Client: A tyrosine, with its broad ring and hydroxyl, sits in a helix at the site I am asking about. My target is a putative Fis-like DNA-binding protein from bacteria: MSRAEILLQSPAANDESMEGGSHPQHSGQGQSLRDSVTVAVGNYLEELDGQMPTDVYQMVLAQLEAPLLEQIMAYTRNNQTKASIMLGLNRGTLRKKLKQYNLLDADA

My starting nanobody, numbered sequentially rather than by an antibody scheme, is: QVQLQESGGGLVQPGGSLRLSCAASGTIVSLSHMGWYRQAPGKERELVASISGGSSIKYAESVEGRFTISRDNVKNTLYLQMNSLKPEDTAMYYCRDIFFNSWGQGTQVTVSS

Co-folded model of the target and the binder:
Amino acid sequence: MSRAEILLQSPAANDESMEGGSHPQHSGQGQSLRDSVTVAVGNYLEELDGQMPTDVYQMVLAQLEAPLLEQIMAYTRNNQTKASIMLGLNRGTLRKKLKQYNLLDADA
Amino acid sequence: QVQLQESGGGLVQPGGSLRLSCAASGTIVSLSHMGWYRQAPGKERELVASISGGSSIKYAESVEGRFTISRDNVKNTLYLQMNSLKPEDTAMYYCRDIFFNSWGQGTQVTVSS
Repeated sequence: MSRAEILLQSPAANDESMEGGSHPQHSGQGQSLRDSVTVAVGNYLEELDGQMPTDVYQMVLAQLEAPLLEQIMAYTRNNQTKASIMLGLNRGTLRKKLKQYNLLDADA
Repeated sequence: QVQLQESGGGLVQPGGSLRLSCAASGTIVSLSHMGWYRQAPGKERELVASISGGSSIKYAESVEGRFTISRDNVKNTLYLQMNSLKPEDTAMYYCRDIFFNSWGQGTQVTVSS
């Protein structure tokens, strides 16, 4: 279907080359965060087809920050103090980012 | 993630116009790289138009000069202005966030003679 569906296959799961030990490796571990970003950005760049975006850095950063904040806020049950400690951000910085991504009192 | 909802489809005579809207909601509120796709009965889904974060725009040859993609980052809405509609433009039209690979549910456009 789309190139993004191809992206979501687990390419790291196809590498069985250098494992000498008998690891039962096929448990459904997802691809690493690094690999996920690499594949997503690569496929995005392949879909540009001559277009010249000027915001790729901020776009990719936002796509990482938003789910990070969502998960940490869910984990702390919306406790901003605990979330700020876990993230290593001061509370004011956390609140600004939550507002930026519509996670602070957002209706969406 | 971003949630996408299309609207503005309908029945129109050849030569007529429609304006499709795609409202975006969710964690990221600015539209970055977005596209309109369509799928006619018995055909594969195809790109109609896309607009990048730098506002670079691409159109399918079949619609260039007749369709205009635009977005309003204040309203978080993507638009497709469709002029000089032809029967072959009949399709289900989908909005897509290209980086997130998120799709709307589609809006039907029917151009009948």

Consultant: Every structure and outcome here is a computer prediction, not a measurement. Your starting design, which has no reliable placement on the target, is the reference until a variant beats it.

Client: Does G54S, at a CDR2 glycine with no dependable contacts, make this a weaker binder?

Consultant: Not weaker, just about equivalent in the prediction. The nanobody still finds no settled position.

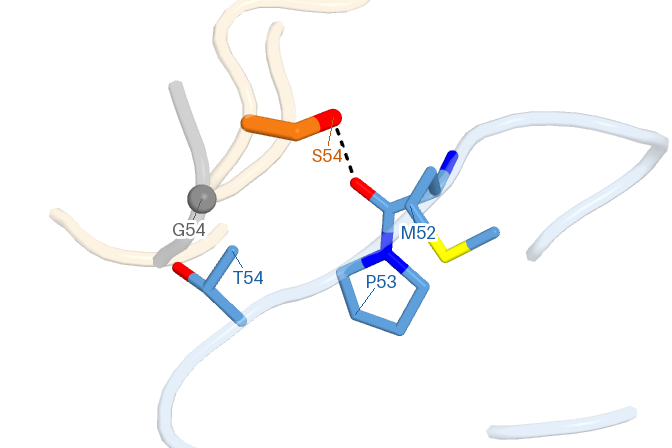
G54S near target M52, P53 and T54; close-ups show old side chains in gray, new ones in orange and target residues in blue. Only one of the repeated predictions is pictured each time, with dashes for its possible hydrogen bonds; the discussion ignores those that don't recur across predictions.

Client: I28 in CDR1 has no established partner either. Would ordering I28V give me a better binder?

Consultant: No, a roughly equivalent one is predicted. Trimming one carbon leaves the placement uncertain.

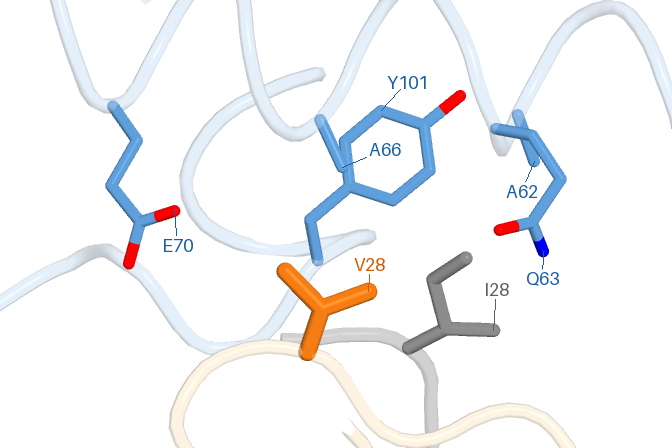
I28V near target A62, Q63, A66 and Y101.

Client: Would L31Y in CDR1 together with G54S, both at positions without known contacts, be a step backward?

Consultant: No, a predicted step forward, and this becomes the reference. A definite binding position emerges. Binder Y31 lies against target Q58, A62, Q100 and Y101 and hydrogen-bonds to Q100, including its backbone. Binder S54 rests on target D55 and bonds to it through its own backbone. Since G54S alone did little, the tyrosine probably matters most, though the two may cooperate.

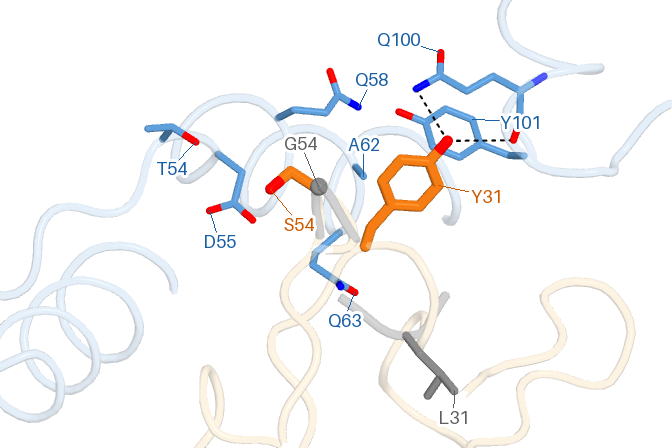
L31Y and G54S with target T54, D55, Q58, A62, Q100 and Y101, the old binder laid onto the new pose.

Client: With Y31T replacing the ring beside target Q100 and Y101, is binding tightened or loosened?

Consultant: Greatly loosened, by the look of the model, and the placement becomes unreliable. Threonine keeps a hydroxyl but probably lacks the reach and surface to fill that spot.

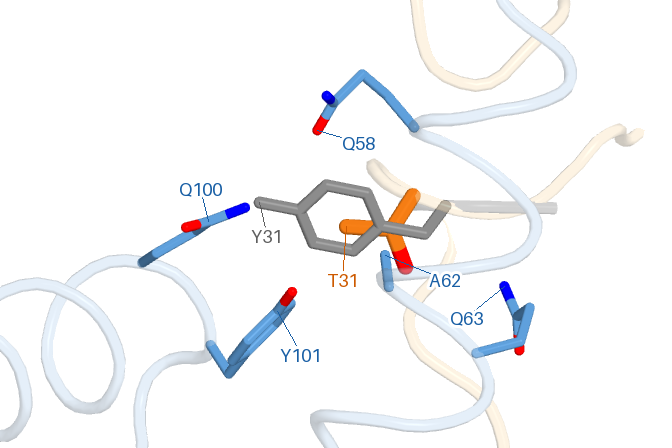
Y31T with target Q58, A62, Q100 and Y101.

Client: Y31D changes the same ring, and S32V changes a serine that grazes target M59 and Q63. Do they weaken the binder together?

Consultant: Yes, a much weaker binder is predicted, with no trustworthy position. Losing the ring could suffice to explain it, so valine's effect is unknown.

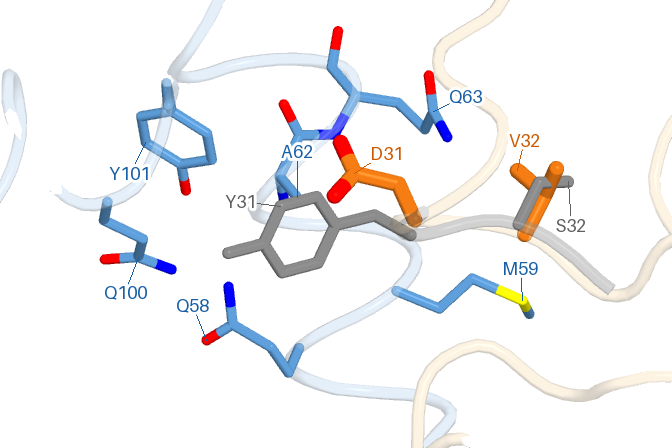
Y31D and S32V with target Q58, M59, Q63 and Y101, the variant laid onto the earlier pose.

Client: Binder F100 in CDR3 leans on target Q63. Would F100L give me a better binder?

Consultant: Yes, a better one by prediction, and the new reference. Leucine still meets Q63. Binder F99 now touches Q63 too, while binder T27 and S54 gain hydrogen bonds to target Q63 and T54. Bonds from binder I28 to Q63 and binder S52 to target D55 disappear. The smaller side chain may let its neighbors settle differently.

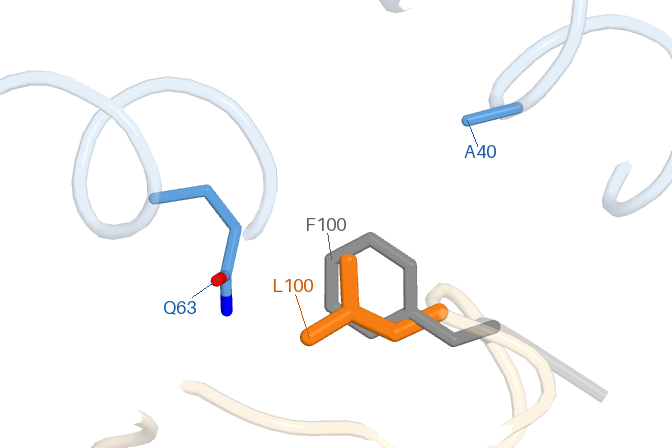
F100L with target A40 and Q63.

Client: Would S30K, at a CDR1 serine with no lasting target contact, be a step backward?

Consultant: No, the model has it as a step forward, so it joins the reference. The lysine has no persistent partner either, and the contacts do not explain the gain.

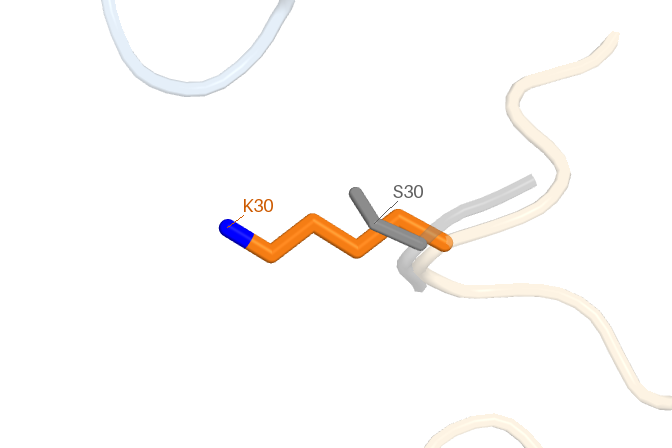
S30K, with no target residue close enough to draw.

Client: In CDR1, T27 brushes target Q63, while H33 stacks against and hydrogen-bonds to target Y44. Do T27N and H33W together tighten or loosen binding?

Consultant: They are predicted to loosen it greatly, and no convincing placement remains. Tryptophan may be too bulky for the histidine's place beside Y44, but neither substitution is isolated.

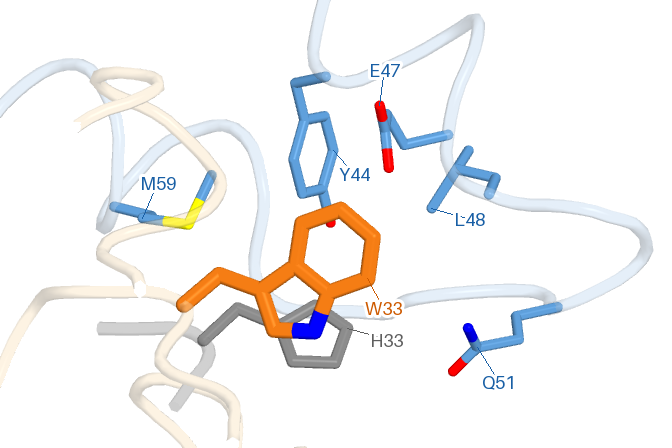
H33W with target Y44, E47, L48, Q51 and M59.

Client: What about Y31M, at the ring against target Q100 and Y101, with S52N, at a CDR2 serine skimming target P53 and D55? Is that a weaker binder?

Consultant: Yes, far weaker in the model. Methionine holds no stable contact, asparagine only grazes target Q51 and M52, and the nanobody shifts. Binder K58 gains a salt bridge to target D49, among other new contacts, but binder G53 and S54 lose their hold on target D55. The blame may be shared, though the result fits a need for the ring.

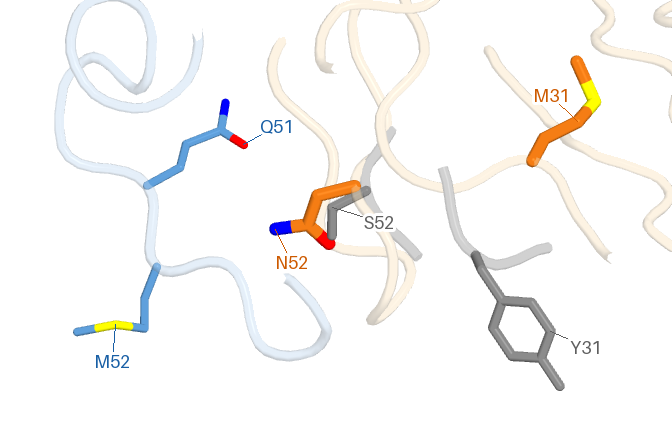
Y31M and S52N with target Q51 and M52, the old binder laid onto the new pose.

Client: Binder S32 lightly touches target M59 and Q63. Would ordering S32A improve on what I have?

Consultant: No, expect an equivalent binder, so serine stays. Alanine just brushes M59, and binder Y37 loses its hydrogen bond to target E47. Apparently neither that bond nor the serine hydroxyl contributes much.

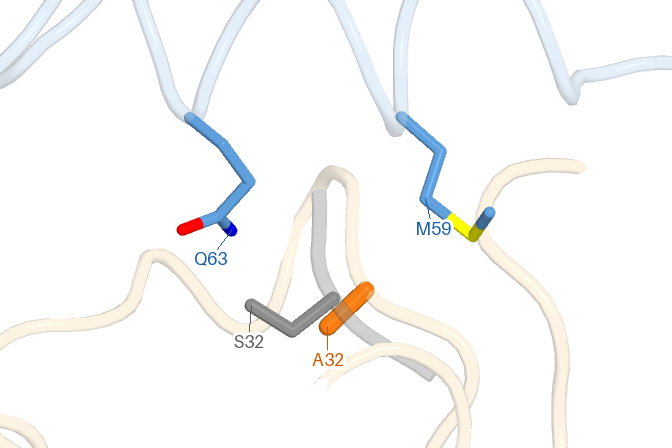
S32A with target M59 and Q63.

Client: Would V29F, at a CDR1 valine that keeps no regular contact with the target, be a step backward?

Consultant: No, a computed step forward, making it the reference. Phenylalanine also has no consistent target contact, but binder I28 now nestles against target A62 and A66, and binder K30 bonds to the backbone of target Q100. Binder Y31 gives up its bond to that backbone, and the bond from binder Y37 to target E47 goes. The ring may help by reshaping CDR1.

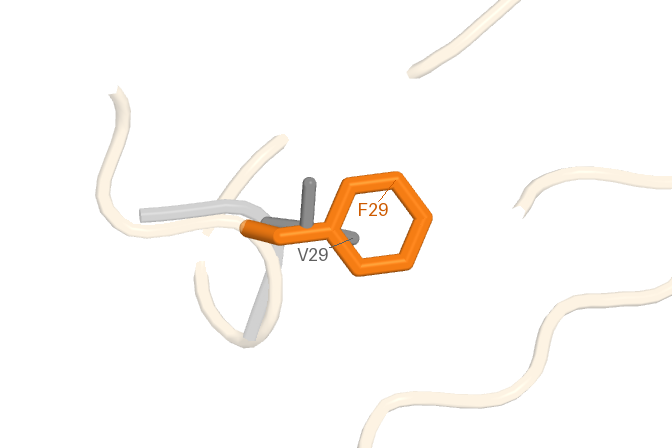
V29F, with no target residue close enough to draw.

Client: Binder F99 in CDR3 sits among target A40, V41, Y44, M59, V60 and Q63. Does F99I tighten or loosen binding?

Consultant: Loosens it, going by the prediction. Isoleucine keeps the first four contacts but misses V60 and Q63. This largely hydrophobic pocket seems to need the ring's size as well as its nonpolar character.

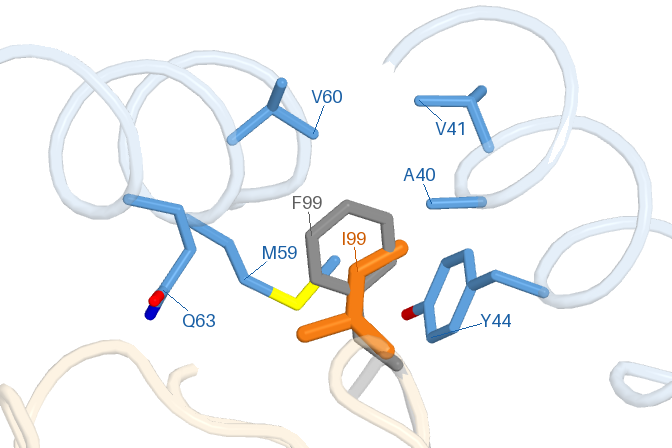
F99I with target A40, V41, Y44, M59, V60 and Q63.

Client: Binder I28 rests on target A62, A66 and Y101. Does I28R make a weaker binder?

Consultant: Yes, it is predicted to be weaker. Arginine still touches both alanines but loses Y101. A compact hydrophobic side chain probably suits this patch better than a long, charged one.

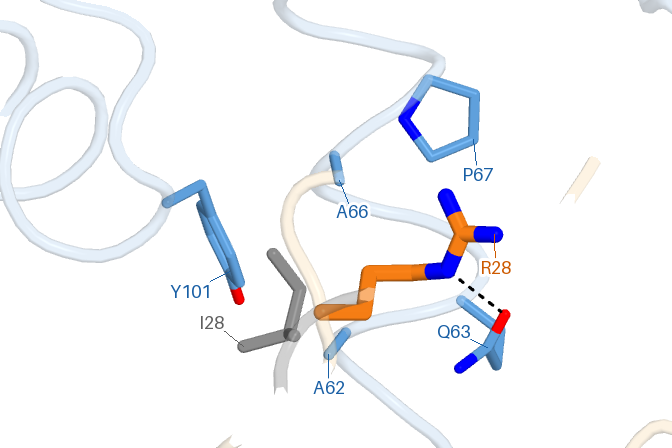
I28R with target A62, Q63, A66, P67 and Y101.

Client: In CDR2, S52 only skims target P53 and D55, and I57 skims target Q51. Would S52I with I57V give me a better binder?

Consultant: No, the model gives a much worse one. Binder I52 presses against target Q51, P53 and T54, while V57 still grazes Q51. Binder Y31 picks up target M59, but both it and K30 lose contacts with target Q100, and binder S54 loses its bond to the backbone of target T54. Extra bulk at 52 may displace the nanobody, though the valine could contribute.

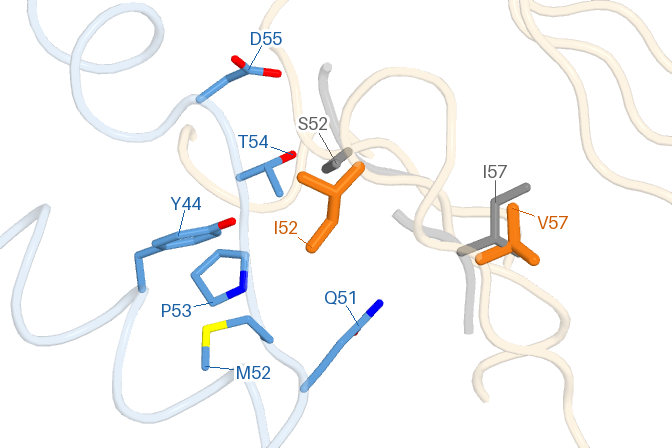
S52I and I57V with target Q51, M52, P53, T54 and D55.

Client: Would F99D, replacing the ring in the pocket around target V41, Y44 and V60, be a step backward?

Consultant: Yes, predicted binding worsens sharply, and the nanobody loses its defined position. Aspartate probably fills too little of the pocket, and burying its charge would be costly.

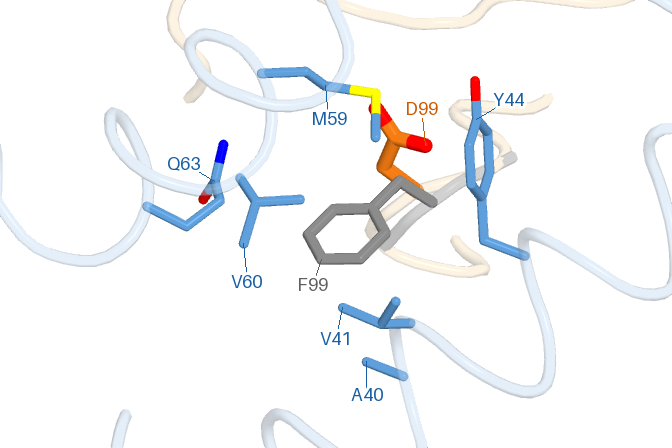
F99D with target A40, V41, Y44, M59, V60 and Q63, the variant laid onto the earlier pose.

Client: Binder L100 touches target Q63. With L100F restoring the original residue, is binding tightened or loosened?

Consultant: Much loosened, according to the model. Phenylalanine touches Q63 too, so that contact does not explain the drop, but both directions of this swap favor leucine.

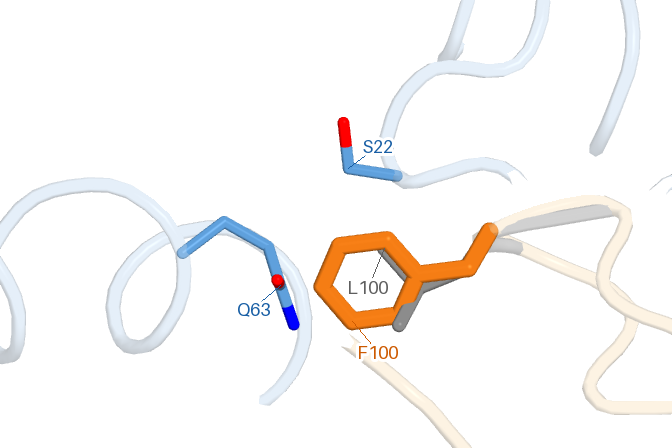
L100F with target S22 and Q63, the old binder laid onto the new pose.

Client: Which design comes out best overall?

Consultant: The one carrying V29F, S30K, L31Y, G54S and F100L, with a confidently modelled interface and far better predicted binding than the start: QVQLQESGGGLVQPGGSLRLSCAASGTIFKYSHMGWYRQAPGKERELVASISGSSSIKYAESVEGRFTISRDNVKNTLYLQMNSLKPEDTAMYYCRDIFLNSWGQGTQVTVSS

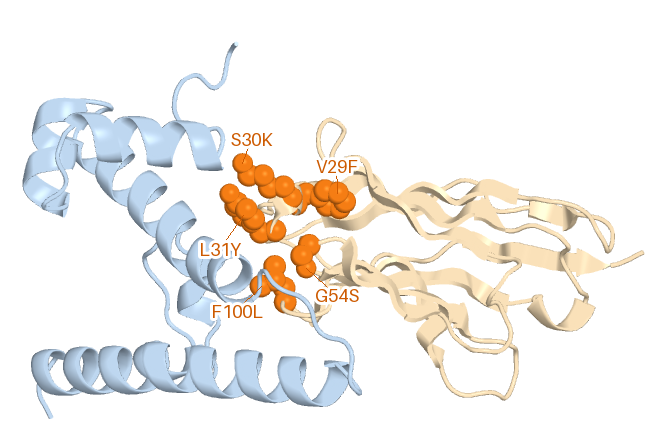
The final complex, with the target pale blue, the binder pale orange and side chains that differ from the start as orange spheres.

Client: So what does this target want from a binder?

Consultant: The predictions favor two aromatic anchors: binder F99 in the hydrophobic pocket beside target Y44, and binder Y31 against target Q58, A62, Q100 and Y101, hydrogen-bonded to Q100. Around them, they favor hydrophobic I28 over the target's alanines and leucine at binder position 100. Binder F29 and K30 also help, perhaps partly through the shape of CDR1.

The rest of the modelled interface is mostly polar, and its contributions are not isolated. Binder H33 bonds to target Y44 and Q51. Binder S50, G53, S54 and S56 form hydrogen bonds along the target loop at Q51, T54 and D55, while binder K58 and R96 make salt bridges to target D49 and E47.

The predictions argue against shrinking either anchor, placing charge at binder positions 28 or 99, or using phenylalanine at 100. Added bulk at 33 or 52 also looks risky, though that evidence comes only from paired substitutions.